# Interface edits in a minibinder against ribonuclease VapC32

The target is the bacterial ribonuclease VapC32.

Target sequence: MVLVDTSVWIDHLRSSNTTLTTLLNDGEAAIHPFIIGELACGNLKNRKEILSLLHALPHIDKADDDEILFFIEKHKLMGLGIGLIDIHLLASCKLGNAQLFTRDKRLRQAAEHLEVSIS

Starting binder sequence: QQLSDRDYLIRIAAPYFRSEPLRSIVKSIMRRLKQQGDRAILRAIVAAIRQARAEDGDDDEEDEEFLDEMLSA

Computed backbone of the complex, before any changes:
Amino acid sequence: MVLVDTSVWIDHLRSSNTTLTTLLNDGEAAIHPFIIGELACGNLKNRKEILSLLHALPHIDKADDDEILFFIEKHKLMGLGIGLIDIHLLASCKLGNAQLFTRDKRLRQAAEHLEVSIS
Amino acid sequence: QQLSDRDYLIRIAAPYFRSEPLRSIVKSIMRRLKQQGDRAILRAIVAAIRQARAEDGDDDEEDEEFLDEMLSA
């Protein structure tokens, strides 16, 4: 399973993203509760329908609060210029044996270091 | 809430199967339903898609192959 970050989902919902389309067609794309949350913060066209579809996709579970704080300390993720949601995506990939696809350079570098980046 | 999330999904799957960007999302959902063994809802979705395709005169062979795959064991 591949977890795709929010910016790629936004692009896909606006005008089809080739990488995400391929992953979805093959059943390899997963979504995350915080990615749905970030998308819901935007102005979604056909909001009820799109949120229903997103909830029906394969999910990767979020880490709990204690797991996240431990994960930050264990992997020295402080001060790297990545946000809390980014760290949640990394932690969920590690715990769920999933890979992360992102176009953010700093997040991809952290994902590569944690061995959860899709290459 | 009287319409289950399943019933709502069946209703919206056919129109959104027609074109991107939501077509790939519908396909991914159908693969998940097959993997989980949710055969009744999967059959209902395929039937709804086929009905909409028949009304439009759509005979795309690739789409029919995908729908056959979803109903296969």

All structures and binding effects described here are predicted by computation, not measured in a laboratory.

## 1. Ile12Val/Leu22Lys

In the Ile12Val/Leu22Lys variant, predicted binding is far weaker than in the starting design, which remains the incumbent. Val12 still meets target Glu49 and Leu53, and Lys22 still meets target Ile50, although binder Arg32 loses its packing on target Ala56. The loss may reflect a smaller side chain at 12 and a charge placed against a hydrophobic residue.

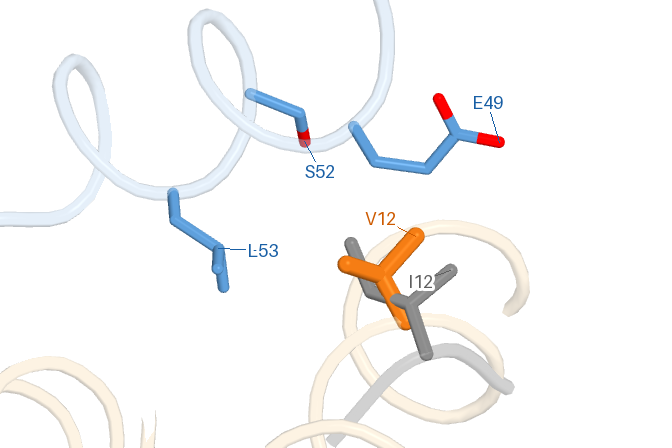
Ile12Val near target Glu49, Ser52 and Leu53, with the old side chain gray, the new one orange and target residues blue. Throughout, dashed lines are the polar contacts of just the one model drawn; the text counts only contacts that most of the models share.

## 2. Tyr16Trp/Lys27Glu

Carrying Tyr16Trp/Lys27Glu, the candidate is expected to be a much weaker binder than the incumbent. On the first helix, Trp16 keeps target Glu49 but trades Leu53 for the polar Asn46, and binder Ile29 loses target Leu57. Position 27 only grazes target Asn25 with either charge. The larger ring may disturb the hydrophobic packing.

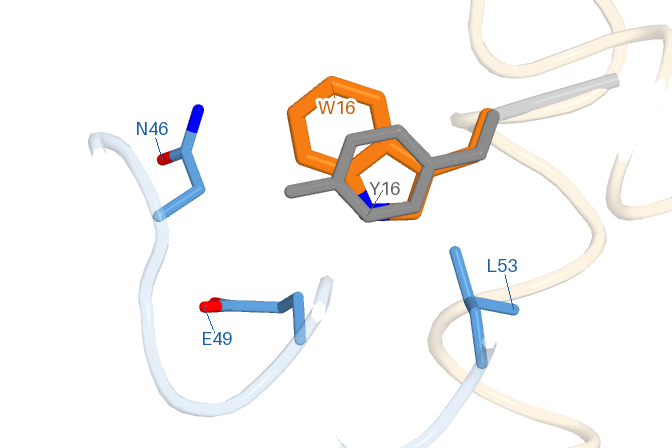
Tyr16Trp with target Asn46, Glu49 and Leu53.

## 3. Tyr8Lys/Ile12Lys

Our model suggests that Tyr8Lys/Ile12Lys hinders recognition of the target. Tyr8 lies against target Lys48, Glu49 and Ser52, whereas Lys8 finds no lasting partner. Lys12 retains target Glu49 but gives up Leu53. Any attraction to the glutamate apparently fails to replace the lost aromatic and aliphatic packing.

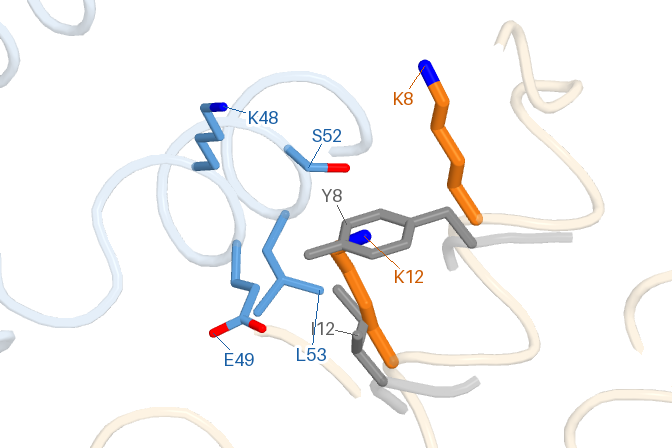
Tyr8Lys and Ile12Lys with target Lys48, Glu49, Ser52 and Leu53.

## 4. Pro21Met/Ser24Leu/Lys27Thr

Pro21Met/Ser24Leu/Lys27Thr is predicted to bind more weakly than the incumbent. On the second helix, Met21 reaches further, to target Trp9 and Ile50, while Thr27 stays peripheral. However, the hydrogen bonds to target His12 from positions 21 and 24 disappear, and binder Tyr16 loses target Glu49 and Leu53. The added hydrophobic surface seems not to compensate.

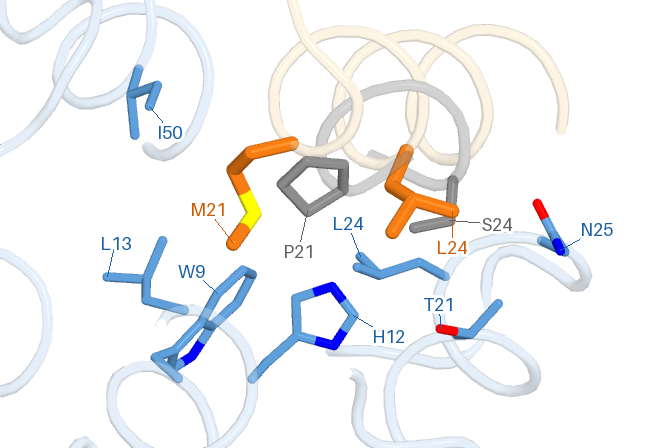
Pro21Met and Ser24Leu with target Trp9, His12, Leu13, Thr21, Leu24, Asn25 and Ile50.

## 5. Tyr8Trp/Arg31Lys/Arg32Glu

According to the prediction, the Tyr8Trp/Arg31Lys/Arg32Glu variant binds worse than the incumbent. Trp8 adds a hydrogen bond to target Ser52, and Lys31 preserves the bond to the target Asn25 backbone. Glu32 keeps only target Pro58. Its carboxylate cannot donate the hydrogen bond that arginine makes to the target Ala56 backbone, a plausible source of the loss.

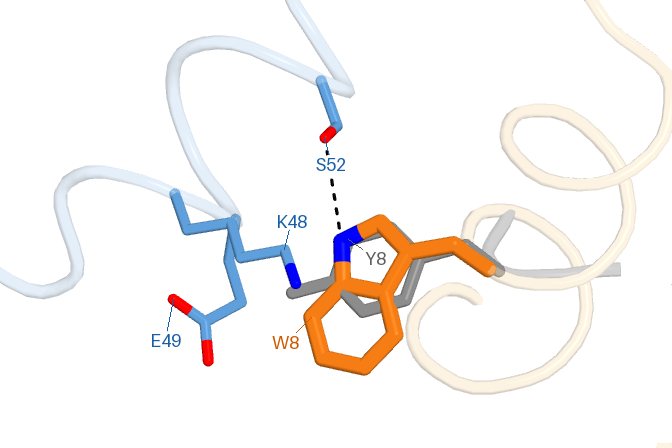
Tyr8Trp with target Lys48, Glu49 and Ser52.

## 6. Tyr16Thr/Arg32Lys

In the Tyr16Thr/Arg32Lys variant, the modelled interaction is stronger than in the incumbent. The compact Thr16 keeps target Leu53 while releasing Glu49. Lys32 stays against target Pro58 and hydrogen-bonds to the backbone of Leu57 as well as Ala56. Its ammonium group may suit the exposed carbonyls at this helix end, though neither edit is tested alone. Both are carried forward in the new incumbent.

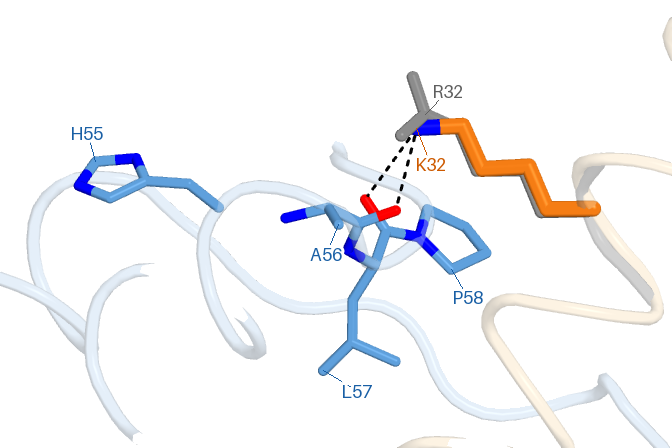
Arg32Lys with target His55, Ala56, Leu57 and Pro58.

## 7. Ile12Leu/Pro21Gly/Ile29Ala

Carrying Ile12Leu/Pro21Gly/Ile29Ala, the candidate is predicted to be a far weaker binder than the incumbent. Leu12 loses target Glu49, and Gly21 keeps its backbone bond to target His12 but no longer packs there. Ala29 reaches target Ala56 but not Leu53 or Leu57, probably leaving a hydrophobic gap. Binder Ser24 also shifts its hydrogen bond from target His12 to Asn25.

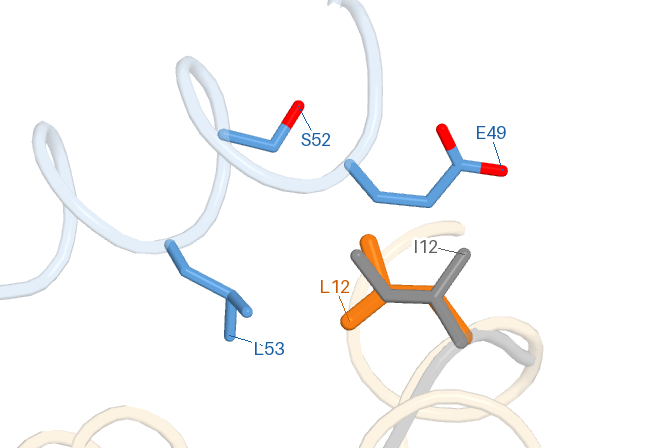
Ile12Leu with target Glu49, Ser52 and Leu53.

## 8. Leu9Ile/Glu20Arg/Lys27Glu

Our model suggests that Leu9Ile/Glu20Arg/Lys27Glu impairs recognition. Ile9 rests against target Ser52 and Leu53, where Leu9 only brushes Leu53 and Ala56. Binder positions 20 and 27 remain in marginal contact with target Ser16 and Asn25, respectively, despite their reversed charges. The contacts do not explain this result.

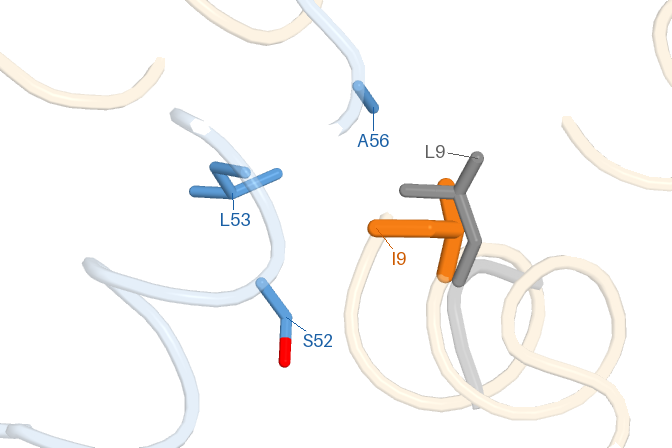
Leu9Ile with target Ser52, Leu53 and Ala56.

## 9. Leu9Gln/Ile25Thr

Against the incumbent, Leu9Gln/Ile25Thr is much weaker in predicted binding. Gln9 stays at the margin of the interface. Ile25 occupies a hydrophobic patch formed by target Trp9, Leu53 and Leu57, of which Thr25 retains only Leu57. The bond from binder Ser24 to target His12 also breaks. Threonine is probably too small and polar for this patch.

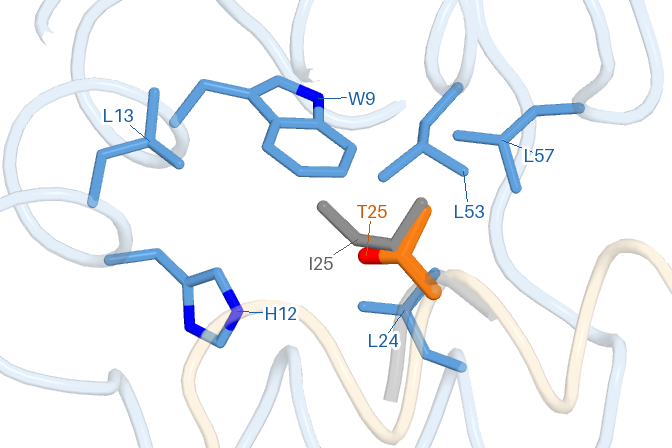
Ile25Thr with target Trp9, His12, Leu13, Leu24, Leu53 and Leu57.

## 10. Ile12Tyr/Thr16Leu/Arg31Leu

According to the prediction, the Ile12Tyr/Thr16Leu/Arg31Leu variant binds far worse than the incumbent. Tyr12 exchanges target Leu53 for Ser52, while Leu16 keeps Leu53. Leu31 cannot reproduce the arginine's hydrogen bond to the target Asn25 backbone and only skims that region. The changes at both 12 and 31 could contribute.

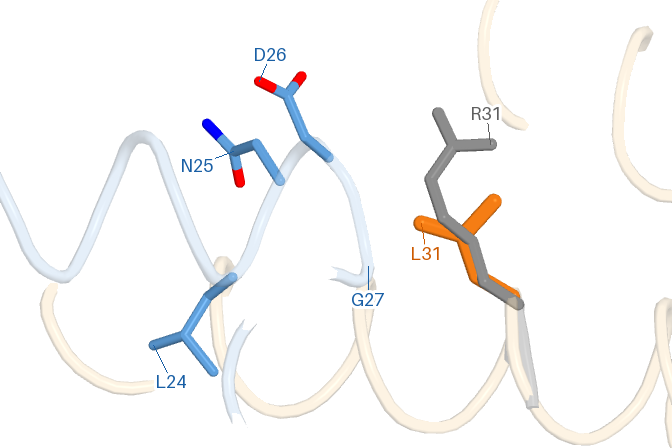
Arg31Leu with target Leu24, Asn25, Asp26 and Gly27.

## 11. Pro21Val/Lys32Val

In the Pro21Val/Lys32Val variant, computed binding is weaker than in the incumbent. Val21 preserves the contacts with target His12 and adds Leu13. Val32 still touches target Pro58, but its side chain cannot hydrogen-bond to the Ala56 and Leu57 backbone, and binder Ile29 loses target Leu57. The result is consistent with a preference for a donor at 32.

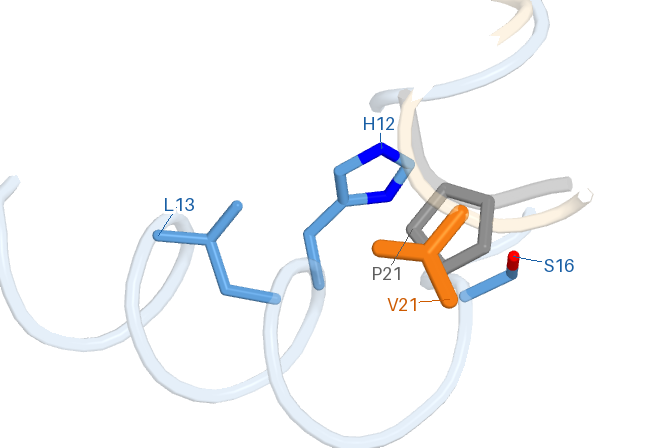
Pro21Val with target His12, Leu13 and Ser16.

## 12. Tyr8Trp/Ile12Lys/Ile29Ala

Carrying Tyr8Trp/Ile12Lys/Ile29Ala, the candidate is expected to bind much more weakly than the incumbent. Trp8 leaves target Lys48 and gains Glu49 and Leu53, but Lys12 makes no stable contact, and Ala29 again misses target Leu53 and Leu57. Removing both isoleucines probably costs more hydrophobic packing than the tryptophan restores.

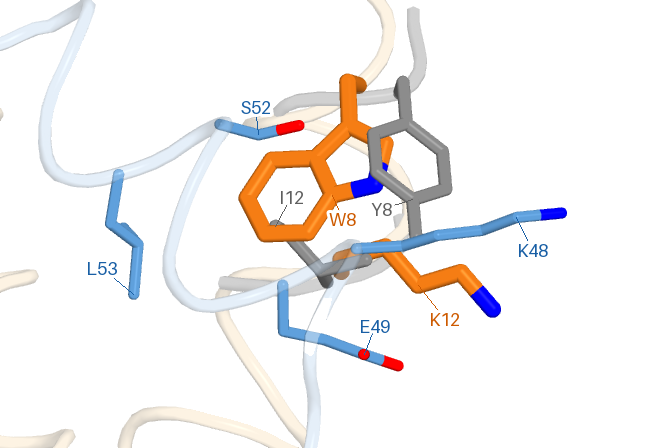
Tyr8Trp and Ile12Lys with target Lys48, Glu49, Ser52 and Leu53.

## 13. Thr16Asn/Ile25Leu/Ser28Leu

Our model suggests that Thr16Asn/Ile25Leu/Ser28Leu severely hinders recognition. Asn16 loses target Leu53, and Leu25 loses target Trp9. Despite its size, Leu28 only grazes target Leu24, against which the serine packs. Binder Ser24 and Ile29 also lose target His12 and Leu57, respectively, suggesting that the leucines unsettle the second helix.

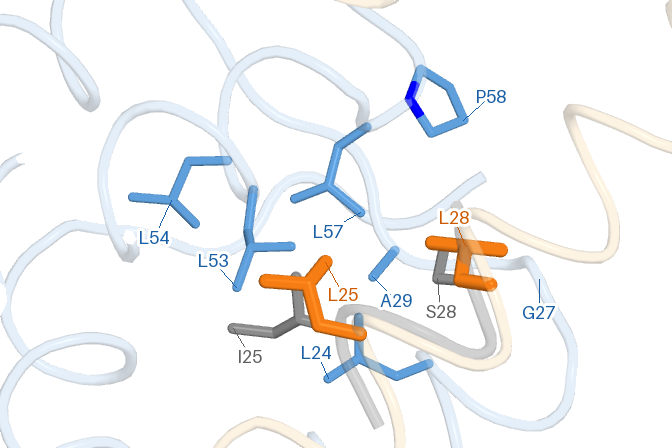
Ile25Leu and Ser28Leu with target Leu24, Gly27, Ala29, Leu53, Leu54, Leu57 and Pro58.

## 14. Ser24Thr/Ile29Leu

Ser24Thr/Ile29Leu is weaker than the incumbent in predicted binding. Thr24 keeps the hydrogen bond to target His12 and adds packing there. Leu29, like alanine before it, contacts target Ala56 but neither Leu53 nor Leu57. The branched shape of isoleucine therefore seems to matter here, beyond hydrophobicity alone.

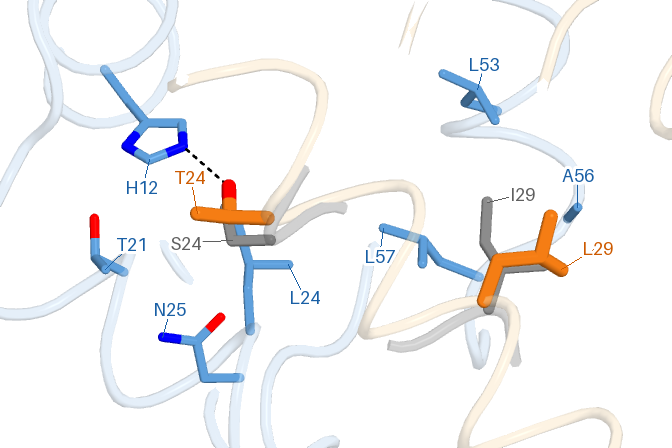
Ser24Thr and Ile29Leu with target His12, Thr21, Leu24, Asn25, Leu53, Ala56 and Leu57.

## 15. Glu20Pro/Ser28Gly/Arg50Gln

According to the prediction, the Glu20Pro/Ser28Gly/Arg50Gln variant binds better than the incumbent. Pro20 only brushes target Ser16, Gly28 lies lightly against target Leu24 and Leu57, and Gln50, on the third helix, has no persistent target contact. The new packing appears elsewhere: binder Leu9 on target Ala56, Thr16 on Glu49 and Val26 on Leu53.

Glycine may let the second helix sit closer, and proline may stabilize its start. Similar contacts arise in weaker candidates, however, so the cause remains uncertain. The new incumbent carries all three edits.

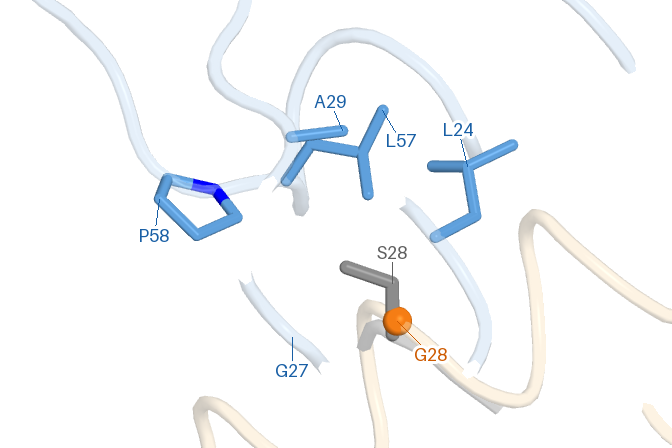
Ser28Gly with target Leu24, Gly27, Ala29, Leu57 and Pro58.

## 16. Thr16Trp/Pro21Leu/Lys32Phe

In the Thr16Trp/Pro21Leu/Lys32Phe variant, predicted binding is far weaker than in the incumbent. Trp16 adds target Asn46, Leu21 shifts its packing from target His12 to Arg14 and Ser15, and Phe32 lacks the hydrogen bond to the target Ala56 backbone. Binder Leu22 and Val26 both lose target Leu53, suggesting that the added bulk loosens the central packing.

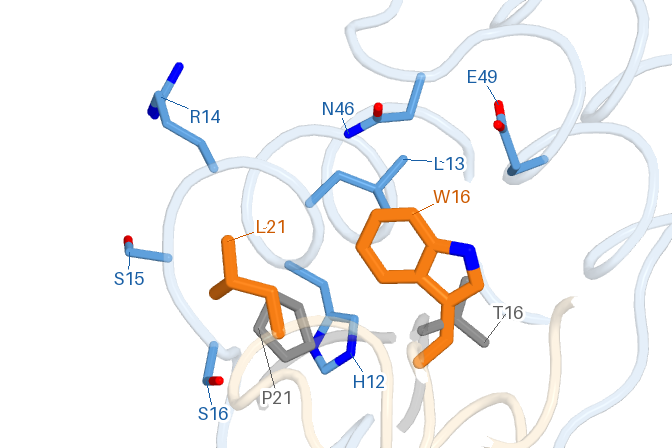
Thr16Trp and Pro21Leu with target His12, Leu13, Arg14, Ser15, Ser16, Asn46 and Glu49.

## The resulting design

Candidate 15 is the best design overall, with a confidently modelled interface and stronger predicted binding than the start. It carries Tyr16Thr/Glu20Pro/Ser28Gly/Arg32Lys/Arg50Gln.

Final binder sequence: QQLSDRDYLIRIAAPTFRSPPLRSIVKGIMRKLKQQGDRAILRAIVAAIQQARAEDGDDDEEDEEFLDEMLSA

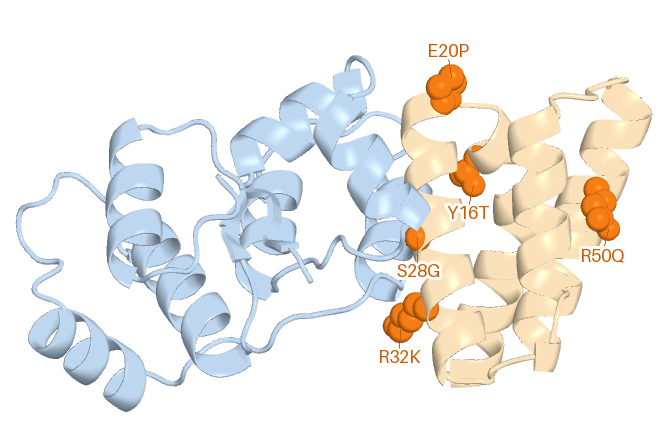
The final complex, with the target pale blue, the binder pale orange and side chains that differ from the start as orange spheres.

## What the target wants from a binder

Because every candidate combines edits, preferences at single positions are inferences. The predictions favor a hydrophobic center in which binder Ile12, Leu22, Ile25, Val26 and Ile29 surround target Leu53, with Ile25 also reaching Trp9 and both Ile25 and Ile29 reaching Leu57. Every candidate that replaces one of these isoleucines fares worse, even with leucine or valine.

Around this center, they favor binder Tyr8 against target Lys48 and Ser52, a compact threonine at 16 and little or no side chain at 28. Binder Pro21 and Ser24 supply hydrogen bonds to target His12, while long, positively charged donors at 31 and 32 engage the target backbone at Asn25 and Ala56.

The predictions disfavor charged or polar residues in the hydrophobic center, bulkier side chains at 16, 21 and 28, and acidic or nonpolar replacements for the donors.